Scientist: The surface this binder covers is mostly a set of strands and their adjoining loops on a DUF5680 domain-containing protein. The binder is a 77-residue minibinder.

Target: MTSDTLIKADTDVLASFLVEAKRKTYAANGESGEERRADGGRELTYESGQFLYRDRYYGFNPFVGQELVFKKGQCIWAMNYYGEVSPEVVDVKAVYAFLKAALREVDTRNPFRGPYNFTDEKYSYQNVCGGNVERFNGREVIKRGDFEIYKLSYQGGLVKI

Starting binder: QYQNEPADFVQGDFQVLAVIEKDLKTGKSEIVPISIRDLKTGKTYNVESKDKPPKVLDKDGKLVNDPALKDLLKKLQ

Predicted starting complex, target first:
Amino acid sequence: MTSDTLIKADTDVLASFLVEAKRKTYAANGESGEERRADGGRELTYESGQFLYRDRYYGFNPFVGQELVFKKGQCIWAMNYYGEVSPEVVDVKAVYAFLKAALREVDTRNPFRGPYNFTDEKYSYQNVCGGNVERFNGREVIKRGDFEIYKLSYQGGLVKI
Amino acid sequence: QYQNEPADFVQGDFQVLAVIEKDLKTGKSEIVPISIRDLKTGKTYNVESKDKPPKVLDKDGKLVNDPALKDLLKKLQ
């Protein structure tokens, strides 16, 4: 049936759009384009062609959020995430700065969070994901030396109405 | 597009955390190592595979040039 073919073609386009949206929103460093919501949440949006990307999140440490993609006003894809920096970490913002640098390296091989690995002199980032853009789950961590100082779990996929 | 599967296995003296990455267009699979634990020493290593050949880094981000780790990575290819 043509529906399955159209859904498959849409997921290739969806993966490319996700990478574009994440690079555009992460490149803004979260300071520009971010909107505060009345319920205390923060929101980033990106629109291109038929797609609208929305990332809405709450809290500083820990934090929870959701990314949605809408096509012509209808939600077609979602990802939920929950993350935290370990309580013994003094400079939480430095960990988040490193995380943001890792997330900027996103590509269509794994378009949900960051690359499998990203390392500088101080921290290492790892991201292990199962599934594909239609249905996935994964976990990302940041270590300082051998110590895990940040973790985030995520899951999502296509949404049908 | 890709179908991914986490994998955690032992090869020789090493425990390897990897993602098995299947290219849905070609049907071909690749083992992408992420980290390695040397079972004899307890030392851990990160594997950066974005460029080829992969880089092996110690816990402090320093490049490691160890023949046993090079042999391991060859066997996984």

How do they meet?

Colleague: The binder's first strand runs along target residues V128 to N132, with a backbone hydrogen bond to G131. Its second and third strands cover target Y116, while the fourth and fifth reach toward target T119. All structures and outcomes here come from a computational model, not from measurement. Each step alters the best design so far, called the parent.

Scientist: What does S35→Y/E48→D do, in the third and fourth strands?

Colleague: Predicted affinity rises, and this becomes the parent. Binder S35 only grazes target Q126, whereas the larger tyrosine rests against it. The shorter D48 gives up the glutamate's hydrogen bonds to target T119. Better packing may outweigh that loss, but neither substitution can be credited alone.

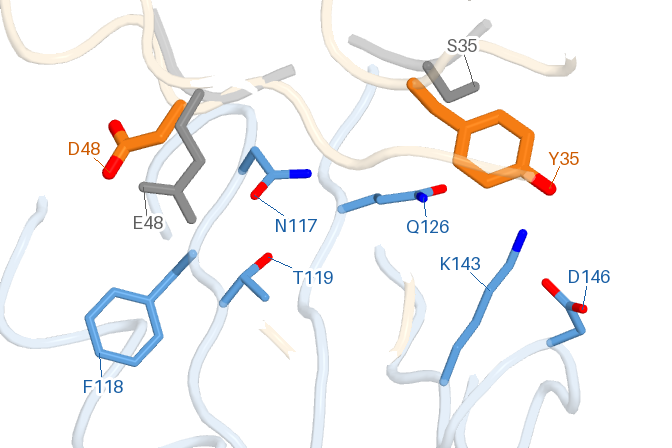
S35→Y/E48→D near target N117, T119 and Q126, with old side chains in gray, new ones in orange and target residues in blue. In every panel, a dashed line is a polar contact in that particular model; the discussion ignores those that don't recur across predictions.

Scientist: And K50→E, in a loop?

Colleague: It is expected to hurt badly, so the parent stays. Binder K50 forms a salt bridge with target E105. Glutamate removes that pairing and puts a negative charge near target D107, probably turning attraction into repulsion.

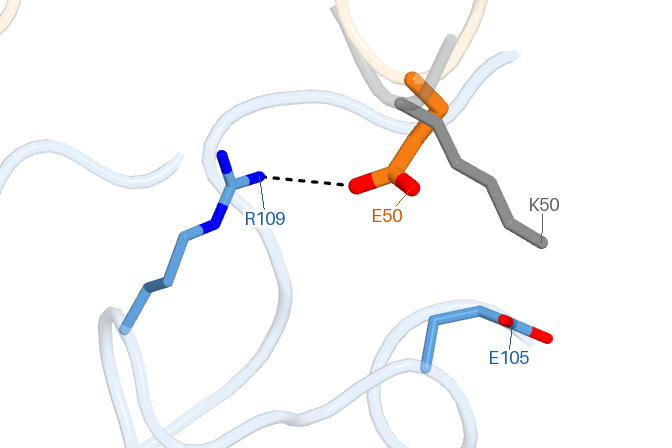
K50→E with target E105 and R109.

Scientist: What about Q1→F/P6→A, at the tip and in the first strand?

Colleague: That design is much less likely to bind, by the model. Binder Q1 hydrogen-bonds to target T11 and lies against V133, while phenylalanine only brushes target D12. Alanine keeps little of the proline's fit against target V128, C129 and G130. Either loss could matter, and neither substitution is kept.

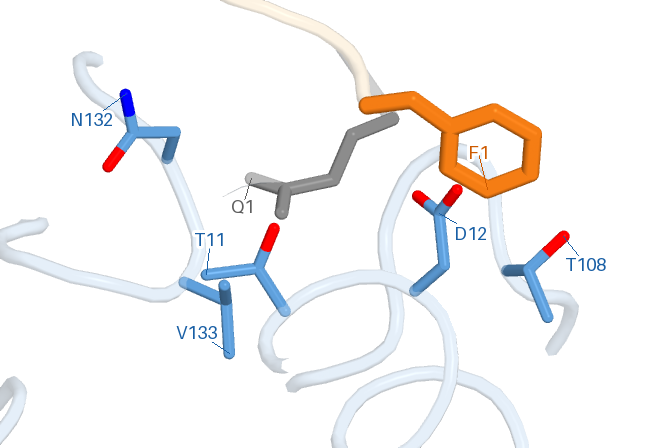
Q1→F with target T11, D12 and V133.

Scientist: How does E21→L fare in the second strand?

Colleague: It is expected to help, and it joins the parent. The glutamate has a salt bridge to target R109 and a hydrogen bond to Y116. Leucine loses both but still lies against R109, and binder N4 gains contact with target G130. Arginine's hydrocarbon stem can suit a nonpolar neighbor, and partly burying a glutamate may cost more than its bonds repay.

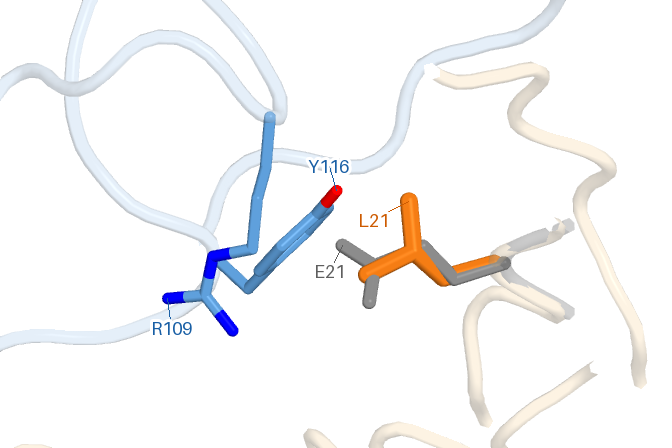
E21→L with target R109 and Y116.

Scientist: What comes of D48→Y?

Colleague: Predicted affinity falls, so D48 stays. The aspartate has only slight contact with target N117 and T119 here, while tyrosine settles against N117 and F118. The contacts don't explain the decline, but they show that added packing is no guarantee of improvement.

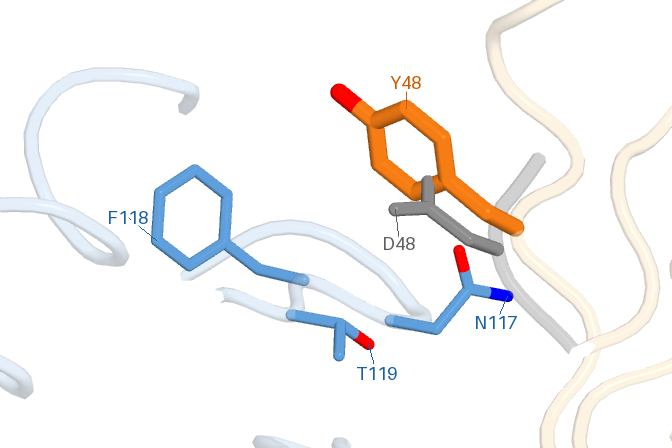
D48→Y with target N117, F118 and T119.

Scientist: And N4→H/V47→N, in the first and fourth strands?

Colleague: The pair is expected to hurt and is dropped. Histidine preserves the asparagine's hydrogen bonds to target Y116 and the backbone of R109 and G131, and adds contact with F112. Binder position 47 bonds to target N117 through its backbone with either side chain. No lost contact accounts for this result.

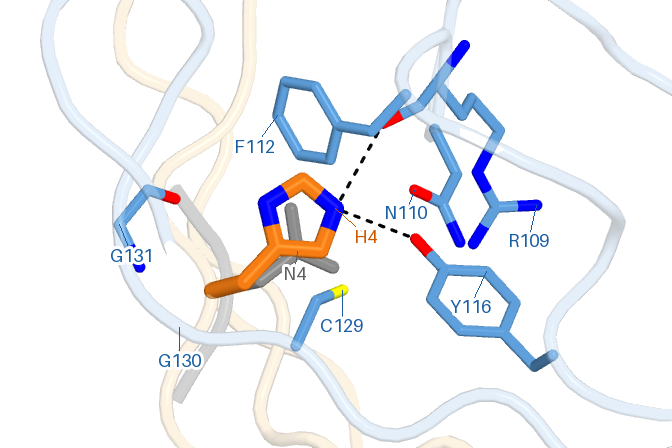
N4→H with target R109, F112, Y116 and G131.

Scientist: Suppose the step is Y2→L/K59→N.

Colleague: By the model, it is less likely to bind, and the parent stands. In the first strand, binder Y2 spans target T108 and R109, but leucine reaches only R109. In its loop, binder N59 still meets target G145 and D146, though without lysine's positive charge beside that aspartate. Either change could be responsible.

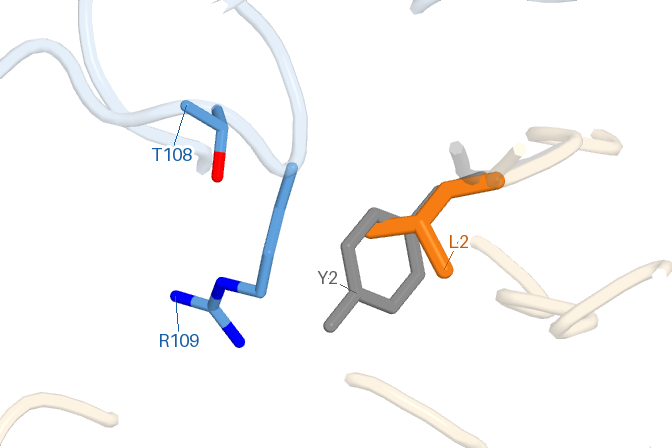
Y2→L with target T108 and R109.

Scientist: What happens with V19→I/L21→I, both in the second strand?

Colleague: Predicted affinity is about unchanged, so the parent is retained. Binder I19 covers target Y116 and V128 as valine does, and I21 touches target Y116 as well as R109. Meanwhile, binder L17 loses target V128, and binder I34 loses Y116. The nonpolar packing seems to be redistributed without a net gain.

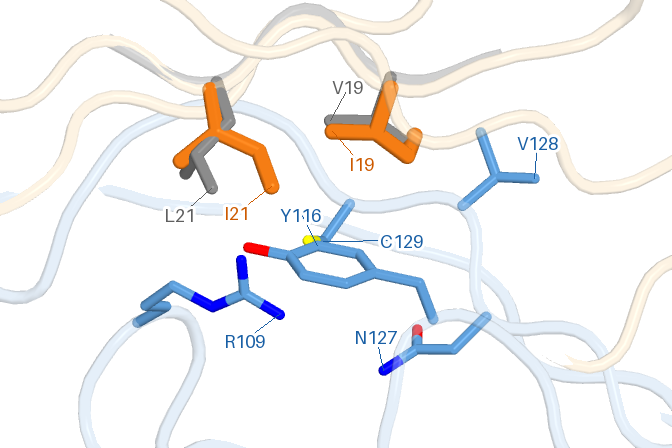
V19→I/L21→I with target R109, Y116 and V128.

Scientist: And Y35→E/L57→V, in the third and fifth strands?

Colleague: This design is more likely to bind, by the model, and becomes the parent. Binder Y35 by now only skims target Q126 and K143. Glutamate hydrogen-bonds to the first and forms a salt bridge with the second. The smaller V57 draws back from target T119. The new polar pairing is a plausible cause, although this step doesn't isolate it.

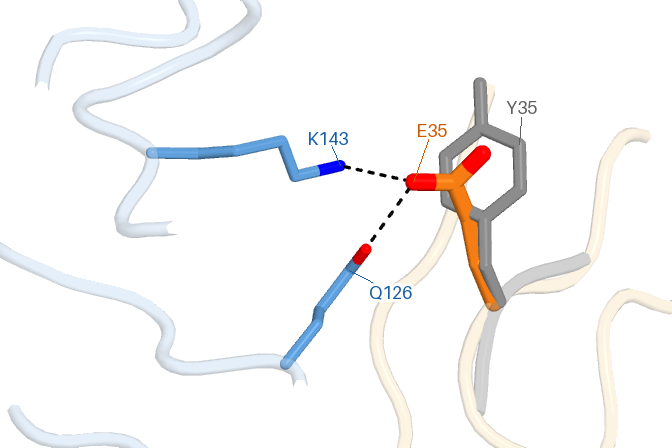
Y35→E with target Q126 and K143.

Scientist: What does N4→Y/P6→L do to the first strand?

Colleague: Predicted affinity falls steeply, and both are discarded. Tyrosine touches more of the target loops but loses the asparagine's side-chain hydrogen bonds to target Y116 and G131. Leucine keeps target V128 while giving up the proline's contacts with C129 and G130. This stretch may need compact residues that fit precisely.

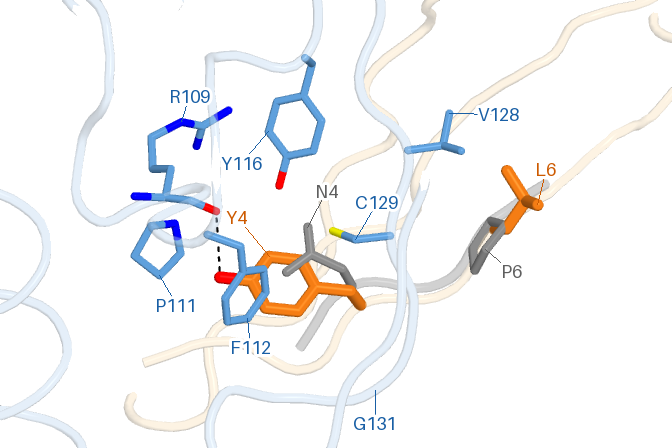
N4→Y/P6→L with target R109, Y116, V128, C129 and G131.

Scientist: How about I34→G, in the third strand?

Colleague: It is expected to hurt greatly, so I34 remains. Isoleucine sits against target Y116 and Q126, whereas glycine offers only a backbone hydrogen bond to Q126. Binder N4 and L17 lose packing too. Removing the side chain probably leaves a gap, and glycine's flexibility may loosen the strand.

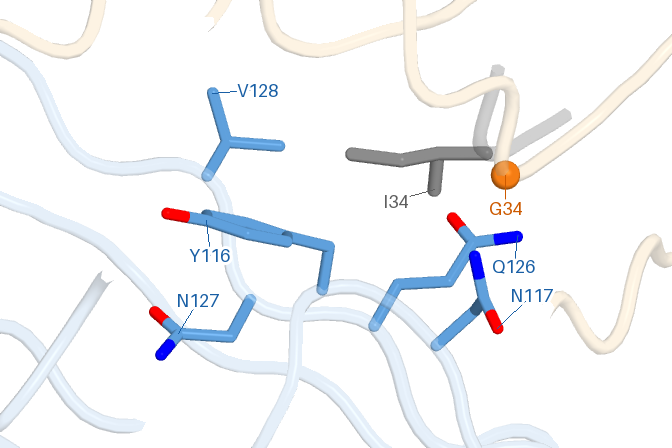
I34→G with target Y116, Q126 and V128.

Scientist: And Q1→M/D48→G?

Colleague: Predicted affinity falls, and the parent is unchanged. Methionine adds packing against target T11 and N132 to E134. In this parent, however, binder D48 hydrogen-bonds to the side chain and backbone of target T119, and glycine holds no lasting contact. Nearby, binder N46 and S49 lose hydrogen bonds as well. Those losses may outweigh the added packing.

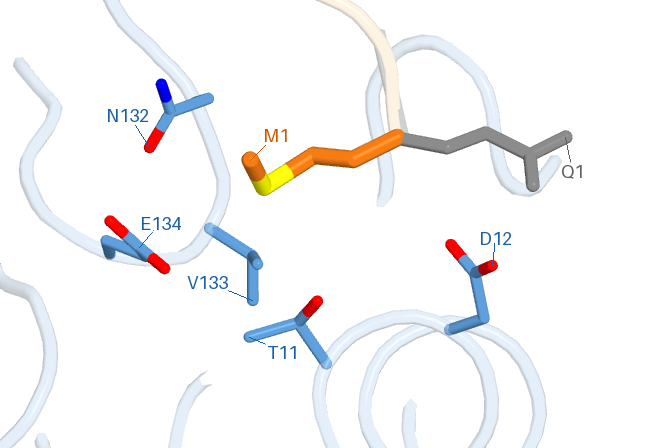
Q1→M with target T11, D12, N132, V133 and E134.

Scientist: What follows from L21→K/K59→E?

Colleague: The model makes it far less likely to bind, so neither is carried forward. Lysine replaces the leucine's packing against target R109 with a nearby positive charge. Glutamate at binder position 59 sits close to target D146, where lysine had rested. Both bring like charges together, so repulsion at either site is a reasonable inference.

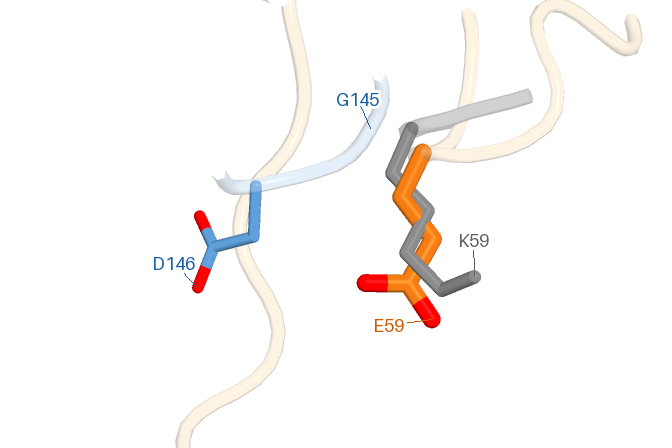
K59→E with target G145 and D146.

Scientist: What about L17→V/T44→S, in the second and fourth strands?

Colleague: These are expected to hurt and are set aside. Valine hardly reaches target V128, which leucine covers. Serine loses the threonine's already faint contact with target K143 and D146, and binder N46 loses its hydrogen bond to K143. Shortening either side chain may loosen the fit.

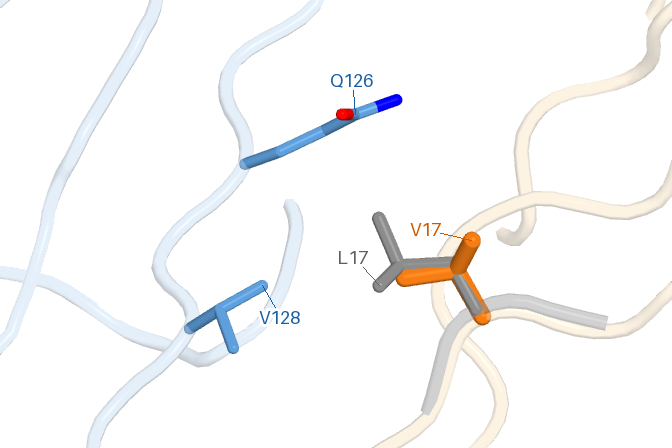
L17→V with target Q126 and V128.

Scientist: And L17→F/N46→R, in the same strands?

Colleague: Predicted affinity falls, leaving the parent in place. Phenylalanine still meets target V128. Arginine trades the asparagine's hydrogen bonds with target Q126 and K143 for one to the backbone of G145, and brings a positive charge beside K143. That looks the likelier cause, though the ring's bulk could contribute.

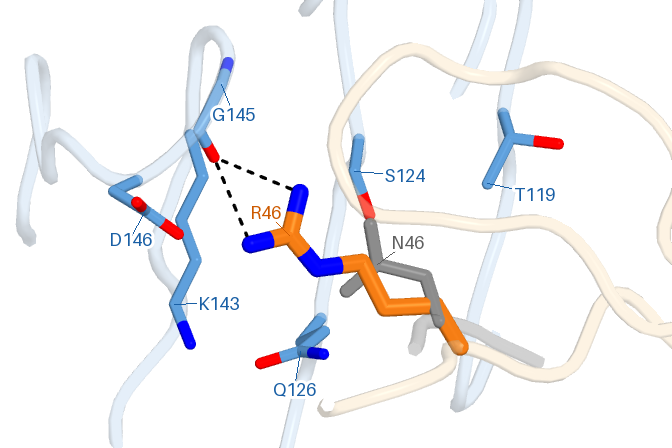
N46→R with target S124, Q126, K143 and G145.

Scientist: How does E5→P fare in the first strand?

Colleague: It is much less likely to bind, by the model, and is not kept. Binder E5 scarcely meets target C129, yet with proline the binder cannot be placed reliably, so there are no new contacts to interpret. Proline lacks a backbone NH and restricts the chain's shape, which may disrupt the strand here even though it suits position 6.

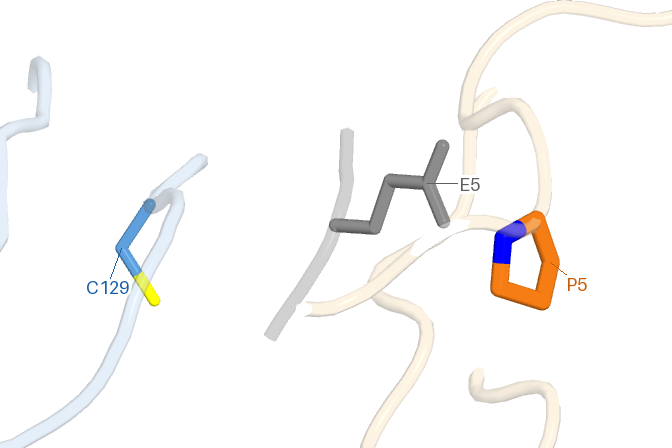
E5→P near target C129, with the variant laid onto the parent's pose.

Scientist: And P6→I/L17→K?

Colleague: There is a large fall in predicted affinity, so the parent holds. Isoleucine retains the proline's contacts with target V128 to G130, and lysine still touches V128, but binder E35 loses its hydrogen bond to target Q126. The local contacts explain little. Losing proline's rigidity or placing a charge against a nonpolar valine might be the cost.

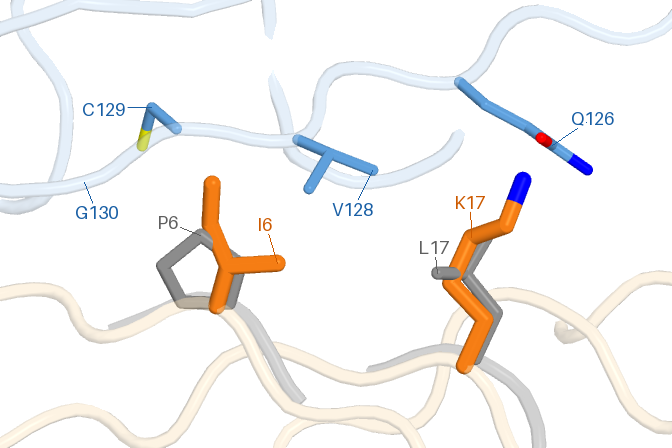
P6→I/L17→K with target Q126, V128, C129 and G130.

Scientist: Which design comes out best overall?

Colleague: The one carrying E21→L/S35→E/E48→D/L57→V relative to the start. By the model, it is far more likely to bind than the starting design.

Final binder: QYQNEPADFVQGDFQVLAVILKDLKTGKSEIVPIEIRDLKTGKTYNVDSKDKPPKVVDKDGKLVNDPALKDLLKKLQ

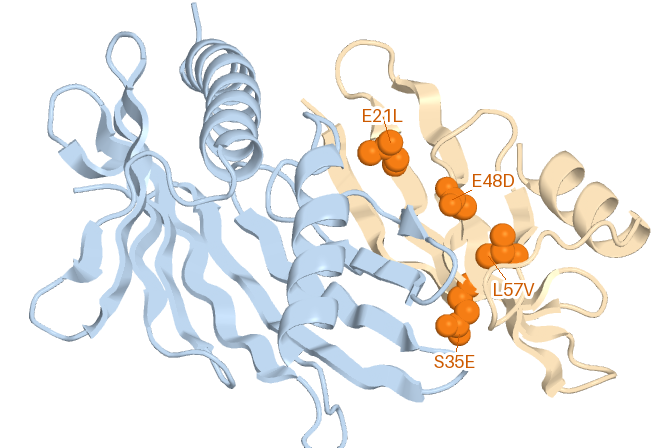
The final complex, with the target in pale blue, the binder in pale orange and side chains that differ from the start as orange spheres.

Scientist: So what does this target want from a binder?

Colleague: The predictions favor a nonpolar center, with binder L17, V19, L21, V32 and I34 covering target Y116, V128 and R109. Single substitutions support leucine over glutamate at 21 and isoleucine over glycine at 34. Along the first strand, paired substitutions suggest keeping an aromatic residue at 2, a compact hydrogen-bonding asparagine at 4 and proline at 6.

Around that center, the predictions favor matched polar groups: binder E35 and N46 facing target Q126 and K143, binder D48 beside target T119, and lysines at 50 and 59 near target E105 and D146. Several of these preferences also rest on paired changes, so their individual weight is uncertain.

They disfavor like charges near target D107, R109, K143 or D146, glycine in place of a contacting side chain, and proline at binder position 5. Extra bulk is not expected to help merely because it touches more of the target.